User: What surface of the target, a peptidase M15C domain-containing protein, does this 63-residue minibinder cover?

Target sequence: MKTTAQFKTKFGTPTETGKGYLVIIDLPYPMRIAWDVETSVKKMSCHKDIAKPLKAVFNELLKVYGYSKIRELGIDLFGGCFNYRQMRGGSSYSVHAWGLAIDLDPARNQLKETARTARFARSEYKAMIDIFYKHGFVSLGREKNYDWMHFQWNEF

Starting binder: MMTKEQMYKKASRLIDKYSKKGNKEEAEKLLESFKSKVKTNDDDEETEEMYNQLLEILQIFKS

Structure prediction before any mutation:
Amino acid sequence: MKTTAQFKTKFGTPTETGKGYLVIIDLPYPMRIAWDVETSVKKMSCHKDIAKPLKAVFNELLKVYGYSKIRELGIDLFGGCFNYRQMRGGSSYSVHAWGLAIDLDPARNQLKETARTARFARSEYKAMIDIFYKHGFVSLGREKNYDWMHFQWNEF
Amino acid sequence: MMTKEQMYKKASRLIDKYSKKGNKEEAEKLLESFKSKVKTNDDDEETEEMYNQLLEILQIFKS
């Protein structure tokens, strides 16, 4: 799994607005806003370098599950992609500072939850997580056994 | 840490800046949903996370 230093070397220093590296992509299915599930979006911003891989993930999820099952599984619950935030201490950044990570269903995959309780640790989510890996992402939950909502770019 | 009122002001300015592109009603509806969700929320960390996500989503209206 790539380190924050490797992200900074490859992608440069993140900025508050993400100008120059964020793009807006069209989603192949609506994603509900995780804190307001009655509102859906059909677009999102992400780092330009994952625009194609991330769309490939969403397209394959749609093909494998169909939209109805995607909603049932909660893998359309958008929890964030770009968030300009330095970690405590001010010396490192979250991968979200580049828009190179996506969070899904934060309510049922909370930061400190392990495979014991996290929704995405359940066997029925294996295929969904494998699709992220197929397209160059890693699951922080599978790699570290916390923050199961979090998928980040790793193919660089 | 920003207060809720400061969050509302900044989001409103961004909507005004972005809505010149014909999306003002949708963006304002999202801001009202945010206000409703955080109005009685005393968890500052949760509120800040929702605020950062609101700002991210508002970027959709830039283009």
């Amino acid at each position: 799994m790539k380190t924050t230093a490797q992200f900074k070397t490859k992608f440069g220093t993140p900025t508050e607005t993400g100008k120059g590296y964020l793009v807006i992509i069209d989603l192949p299915y609506p994603m509900r806003i995780a804190w307001d599930v009655e509102t859906s979006v059909k677009k999102m911003s992400c780092h330009k370098d994952i625009a194609k891989p991330l769309k490939a993930v969403f397209n394959e999820l749609l093909k494998v599950y169909g939209y109805s099952k995607i909603r049932e599984l909660g893998i359309d619950l958008f929890g964030g992609c770009f968030n300009y935030r330095q970690m405590r201490g001010g010396s490192s950044y979250s991968v979200h500072a580049w828009g190179l990570a996506i969070d899904l269903d934060p309510a049922r995959n909370q930061l400190k939850e392990t495979a014991r309780t996290a929704r995405f640790a359940r066997s029925e989510y294996k295929a969904m997580i494998d699709i992220f890996y197929k397209h160059g992402f890693v699951s922080l939950g599978r790699e570290k056994n916390y923050d199961w909502m979090h998928f980040q770019w790793n193919e660089f | 840490m920003m207060t809720k009122e400061q969050m509302y002001k900044k989001a409103s300015r961004l909507i005004d800046k972005y809505s010149k592109k014909g999306n003002k009603e949708e963006a304002e509806k999202l801001l009202e949903s945010f206000k409703s969700k955080v109005k009685t929320n005393d968890d500052d960390e949760e509120t800040e996370e929702m605020y950062n996500q609101l700002l991210e989503i508002l970027q959709i209206f830039k283009s």

Model: It covers strands bearing the target's Ile33, Val41, Lys43 and Phe78, plus loops bearing Trp35, Asp36 and Cys81 to Arg85, mostly with its second and third helices. Every structure and binding outcome here is computed, not measured.

User: Each round edits the incumbent, the best design so far. Is Phe34→Met harmful or helpful?

Model: Neither, apparently, in the prediction. Either side chain rests against the target's Trp35 from helix 2, so flexible methionine seems an adequate substitute in this setting. The starting design stays.

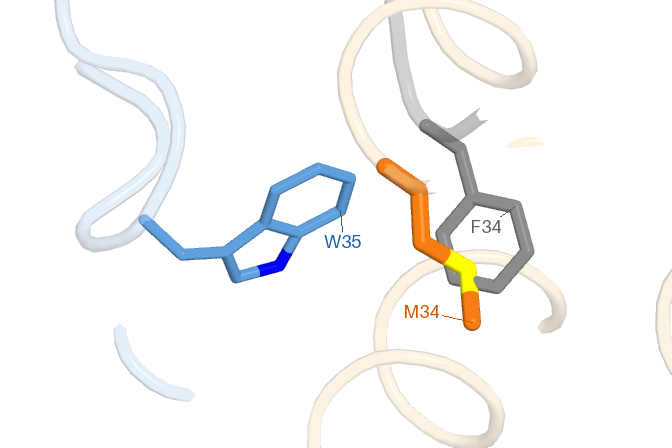
Phe34→Met beside the target's Trp35, with the old side chain gray, the new one orange and target residues blue. Dashes in these pictures mark polar contacts in a single prediction; some don't hold up in repeat predictions, and the text doesn't count them.

User: Suppose someone swapped in Met50→Phe/Glu56→Asp. Would that be an upgrade?

Model: No, more of a predicted wash, so neither is kept. Both edits are in helix 3. Phe50 still meets the target's Trp35. The shorter Asp56 loses the target's Phe78 and Gly80 but preserves hydrogen bonds to the backbone of Cys81 and Phe82, which may be what matters most.

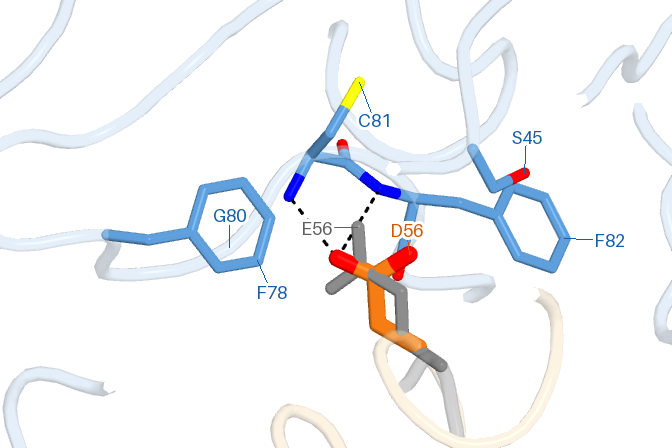
Glu56→Asp with the target's Phe78, Gly80, Cys81 and Phe82.

User: True or false: Lys10→Asp/Met50→Ser makes the binder weaker.

Model: True, it is predicted to be far weaker, with no reliable placement on the target. Lys10, in helix 1, forms a salt bridge with the target's Glu16, which aspartate would repel. Serine offers the target's Trp35 much less nonpolar surface than Met50. Either edit could be responsible.

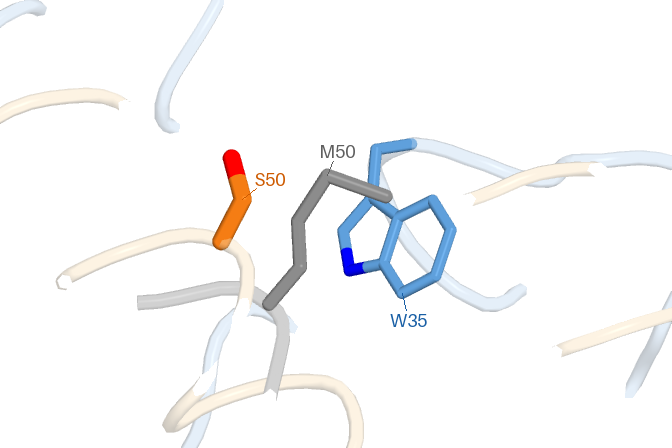
Met50→Ser beside the target's Trp35.

User: Say we engineered in Phe34→Leu/Asn52→Ile. Gain, loss, or no real change?

Model: A large predicted loss, and the binding arrangement becomes uncertain. Leucine removes an aromatic partner of the target's Trp35, while isoleucine puts a nonpolar group where Asn52 of helix 3 meets the target's polar Asn83. Their effects can't be separated.

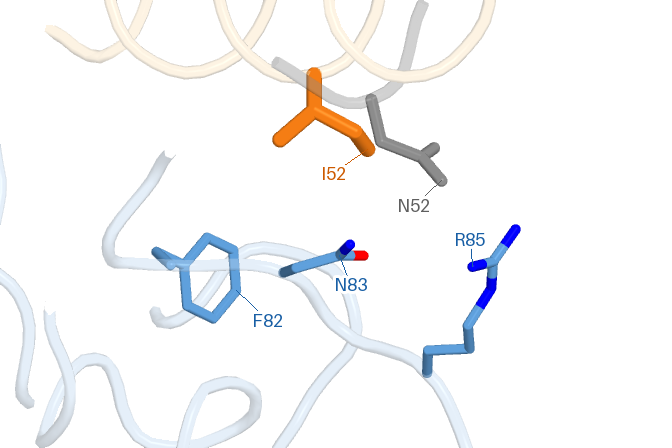
Asn52→Ile, laid onto the earlier design's pose, with the target's Phe82, Asn83 and Arg85.

User: Would Ser33→Arg help or hurt the interaction?

Model: Help, according to the prediction. In helix 2, serine hydrogen-bonds to the target's Asp36. The long, positive arginine forms a salt bridge with that acid and also hydrogen-bonds to the target's Thr39, which plausibly explains the gain. The binder's Leu30 picks up both residues too. The incumbent now carries Arg33.

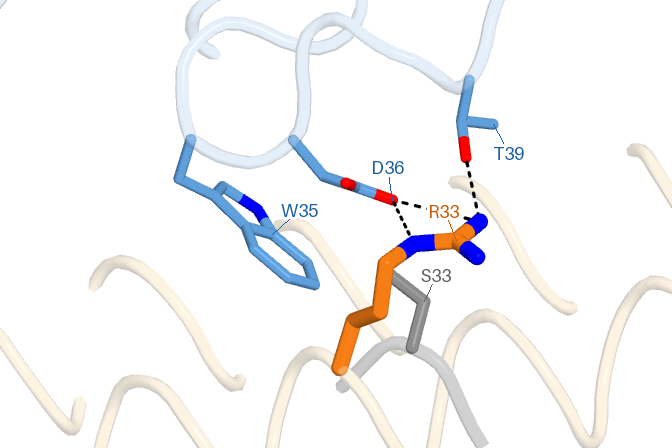
Ser33→Arg with the target's Trp35, Asp36 and Thr39.

User: Does the Leu54→Asp variant represent an improvement?

Model: No, a severe predicted regression, without a dependable bound structure. In the incumbent, Leu54 of helix 3 lies against the target's Trp35. Burying a charge beside that ring is probably costly, and it might disturb the binder's fold too.

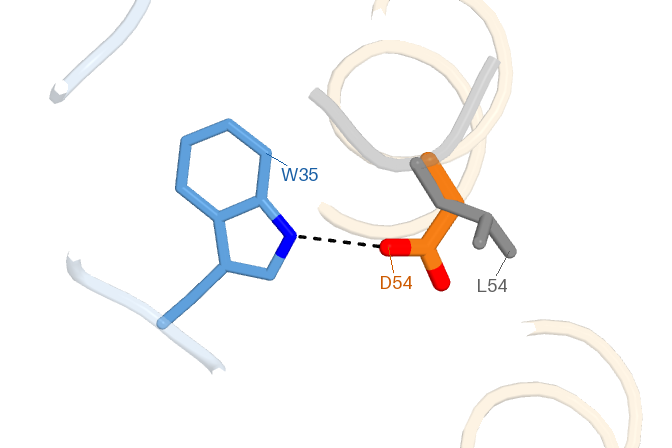
Leu54→Asp beside the target's Trp35.

User: Is Ile60→Leu harmful or helpful?

Model: Harmful, apparently, for modelled binding. Near the end of helix 3, isoleucine touches the target's Ile24, Lys43 and Met44. Leucine keeps them all and adds Val41, so the contacts don't explain the decline. Ile60 stays.

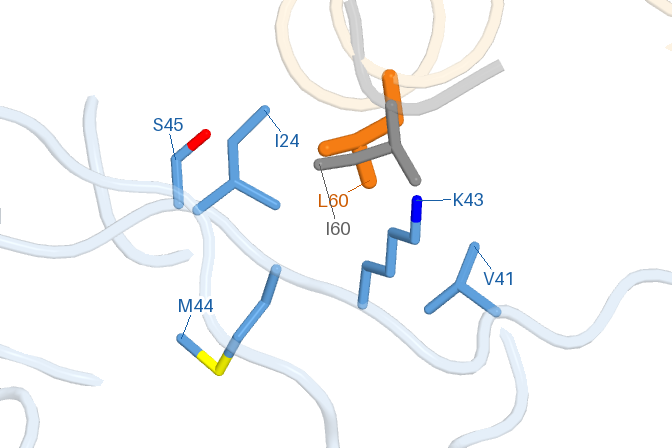
Ile60→Leu with the target's Ile24, Val41, Lys43 and Met44.

User: Suppose we swapped in Ile57→Val/Ser63→Ala. An upgrade?

Model: No, the predictions are about level, and the incumbent stands. Ile57, in helix 3, fits against the target's Ile33, Val41 and Phe78. Valine retains only Ile33, yet a smaller nonpolar group seems sufficient. At the binder's tail, serine grazes the target's Ile24 and Lys43, and alanine just Ile24.

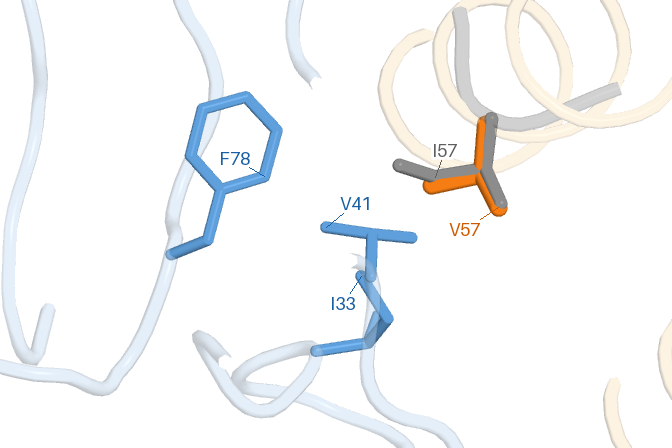
Ile57→Val with the target's Ile33, Val41 and Phe78.

User: True or false: Glu56→Val weakens binding.

Model: True, and the predicted drop is large. Valine still touches the target's Phe82, but its side chain cannot make glutamate's hydrogen bonds to the Cys81 and Phe82 backbone. The binder's Ile57 also loses the target's Val41 and Phe78. Since the Asp56 variant holds up, those bonds look like the important feature.

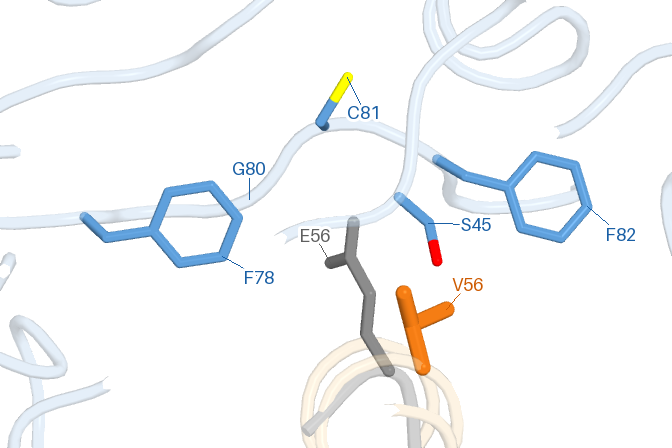
Glu56→Val with the target's Phe78, Gly80, Cys81 and Phe82.

User: Say we introduced Glu49→Gln. Gain, loss, or no real change?

Model: No real change is expected, and it isn't adopted. This helix 3 position only brushes the target's Arg85 either way, so its charge seems to contribute little.

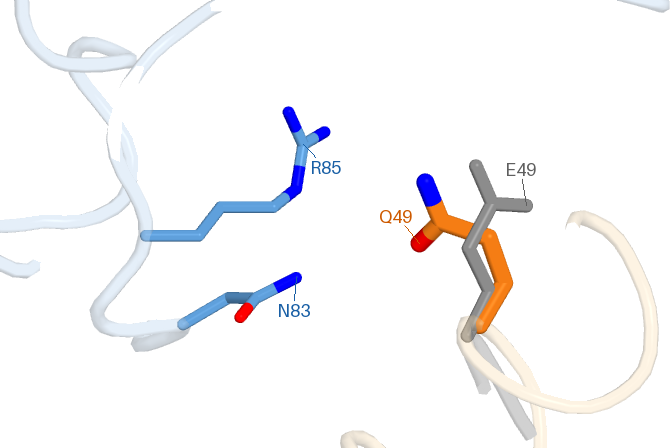
Glu49→Gln near the target's Asn83 and Arg85.

User: Would Arg33→His/Glu56→Tyr help or hurt?

Model: Hurt, and badly, in the prediction. Histidine hydrogen-bonds to the target's Asp36 but gives up the salt bridge and the link to Thr39. Bulky tyrosine bonds to the backbone of the target's Ser45 instead of Cys81 and Phe82, and the binder's Asn52 leaves the target's Asn83. Both edits may contribute.

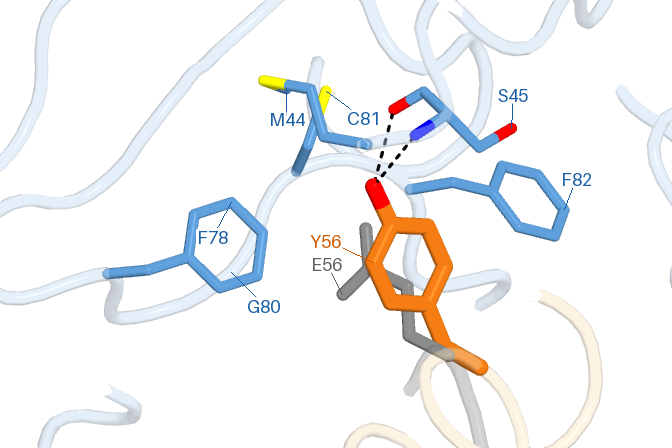
Glu56→Tyr with the target's Ser45, Phe78, Cys81 and Phe82.

User: Does Ile57→Ser improve binding?

Model: No, it is a major predicted setback, and where the binder sits becomes unclear. Small, polar serine presumably leaves the hydrophobic patch of the target's Ile33, Val41 and Phe78 uncovered, whereas valine still covers part of it.

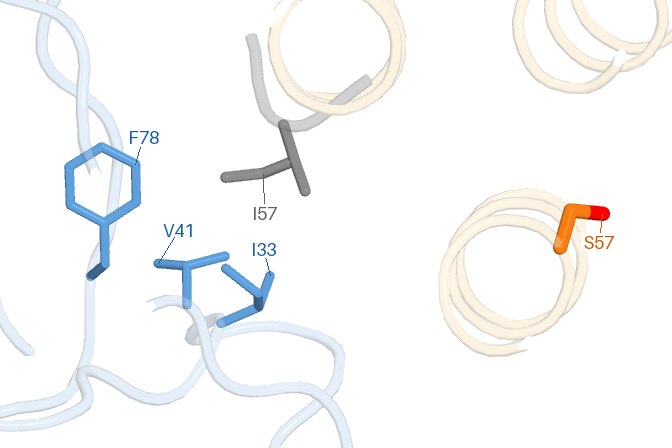
Ile57→Ser, laid onto the earlier design's pose, with the target's Ile33, Val41 and Phe78.

User: Is Leu30→Phe/Gln53→Leu harmful or helpful?

Model: Helpful, apparently, for predicted binding. In helix 2, Phe30 keeps leucine's contacts with the target's Trp35, Asp36 and Thr39 and adds Ile33. In helix 3, Leu53 forfeits glutamine's hydrogen bond to Trp35, stays against that residue and Gly79, and gains the target's Ile33 and Phe78. The binder's Met50 also acquires a backbone hydrogen bond to Trp35. Fuller nonpolar burial is a likely reason, though neither edit can take the credit alone. Both join Arg33 in the incumbent.

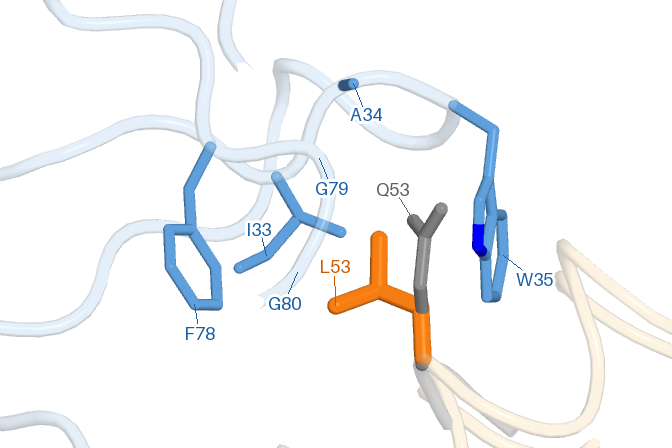
Gln53→Leu with the target's Ile33, Trp35, Phe78 and Gly79.

User: Suppose someone swapped in Phe34→Met/Ser63→Ala. Would that be an upgrade?

Model: No, a steep predicted downgrade. Met34 leaves the target's Trp35 and merely skims Asp36. The binder's Phe30 loses Trp35 too, and Met50 loses its backbone bond there, although the binder's Glu46 reaches the tryptophan. Position 63 remains peripheral, so suspicion falls on Met34, without proof from this pair.

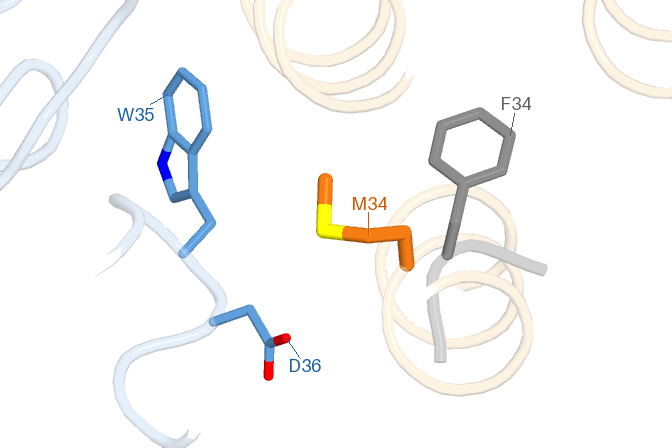
Phe34→Met with the target's Trp35 and Asp36.

User: True or false: Leu53→Ser makes the binder weaker.

Model: True, it is modelled as weaker. Serine hydrogen-bonds to the target's Trp35 but loses Ile33, Phe78 and Gly79, and the binder's Met50 drops its backbone bond. Filling this space seems worth more than a polar link to the tryptophan.

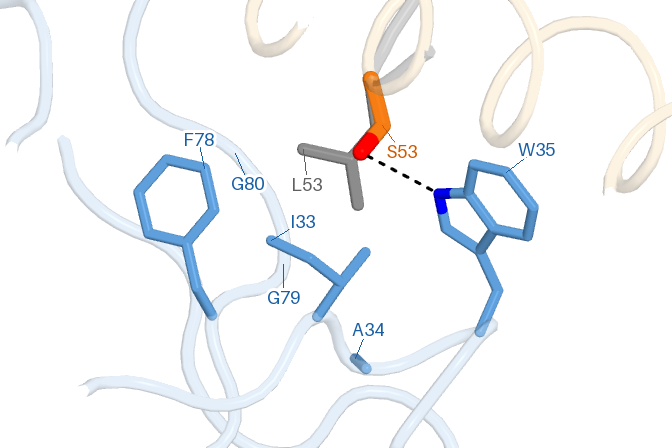
Leu53→Ser with the target's Ile33, Trp35, Phe78 and Gly79.

User: Say we engineered in Ile15→Val. Gain, loss, or no real change?

Model: No real change is predicted, so the incumbent remains. Neither side chain makes lasting contact with the target from this spot in helix 1, and the substitution is conservative.

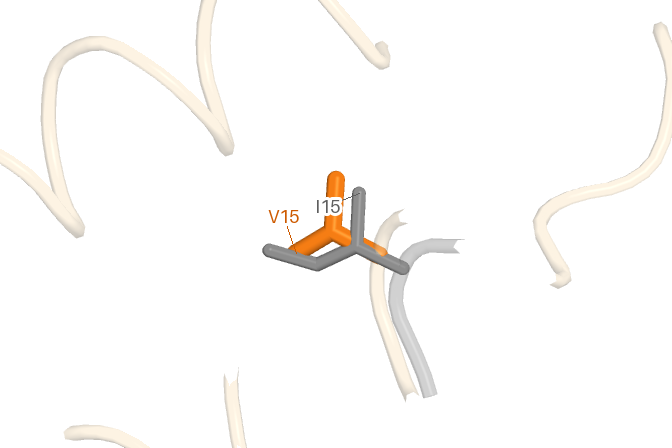
Ile15→Val, with no target residue close enough to be drawn.

User: Would Phe34→Met/Leu54→Ser help or hurt?

Model: Hurt, by the prediction. Met34 stays against the target's Trp35 this time, but Ser54 and the binder's Phe30 lose it, and Met50's backbone bond goes. New salt bridges, from the binder's Arg33 and Lys37 to the target's Glu38 and Asp36 respectively, don't appear to make up for the thinner nonpolar cover.

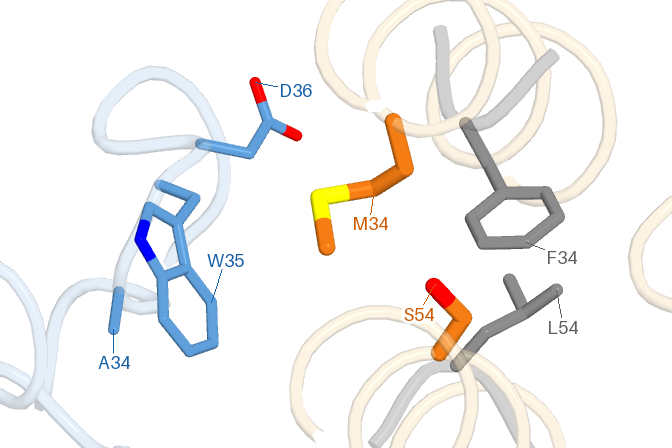
Phe34→Met/Leu54→Ser with the target's Ala34, Trp35 and Asp36.

User: Does the Met50→Val/Ile60→Leu variant represent an improvement?

Model: No, a predicted regression. Val50 preserves both the contact and the backbone bond with the target's Trp35, and Leu60 again adds the target's Val41. The contacts offer no explanation, but Ile60→Leu is unfavorable alone in an earlier design, so valine need not be at fault.

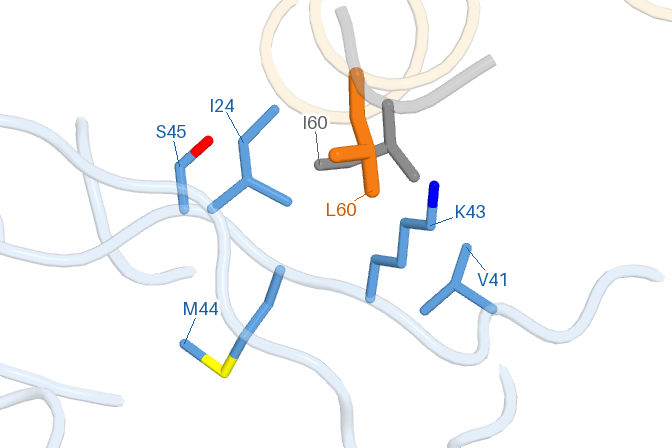
Ile60→Leu with the target's Ile24, Val41, Lys43 and Met44.

User: Is Phe34→Met, alone on the present incumbent, harmful or helpful?

Model: Harmful, apparently, and by a wide predicted margin. Methionine makes only glancing contact with the target's Trp35 and Asp36. The binder's Met50 loses its backbone bond, and Ile60 loses the target's Ile24. The same edit is neutral in the starting design, so Arg33, Phe30 and Leu53 may create an arrangement that depends more on Phe34's ring. Why the variant that also has Ser54 suffers less is unclear.

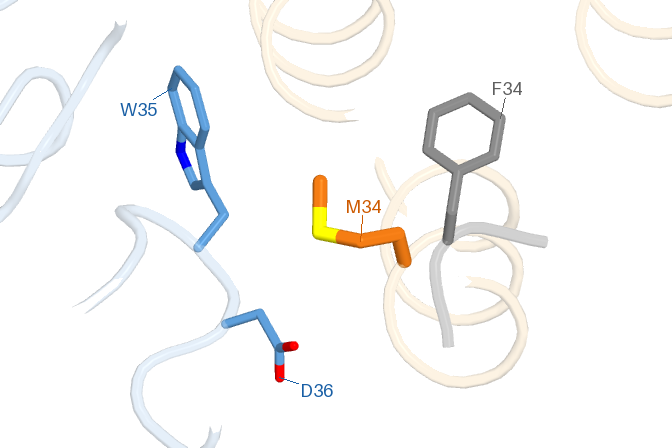
Phe34→Met with the target's Trp35 and Asp36.

User: Which design is best overall?

Model: The one carrying Leu30→Phe/Ser33→Arg/Gln53→Leu. It is predicted to bind far better than the starting design, with a confidently modelled interface.

Final binder: MMTKEQMYKKASRLIDKYSKKGNKEEAEKFLERFKSKVKTNDDDEETEEMYNLLLEILQIFKS

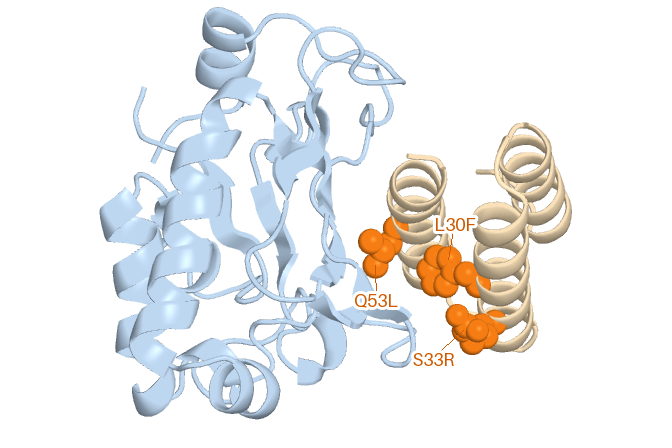
The whole final complex, with the target pale blue, the binder pale orange and side chains that differ from the start as orange spheres.

User: What does this target want from a binder?

Model: The predictions favor a nonpolar enclosure for the target's Trp35, built from the binder's Phe30, Phe34, Met50, Leu53 and Leu54. Next to it, the target's Ile33, Val41 and Phe78 call for a hydrophobic side chain at binder position 57, and isoleucine is preferred over leucine at position 60.

The favored polar contacts are specific: arginine at binder position 33 for the target's Asp36 and Thr39, and a carboxylate at 56 for the backbone of the target's Cys81 and Phe82. The binder's Lys10 and Asn52, facing the target's Glu16 and Asn83, are sensible to retain, though neither is edited alone. Binder positions 15, 49 and 63 appear to tolerate conservative changes.

The predictions argue against serine at binder positions 53 and 57, a charge at 54, losing the acid at 56, and methionine at 34 once the surrounding edits are in place.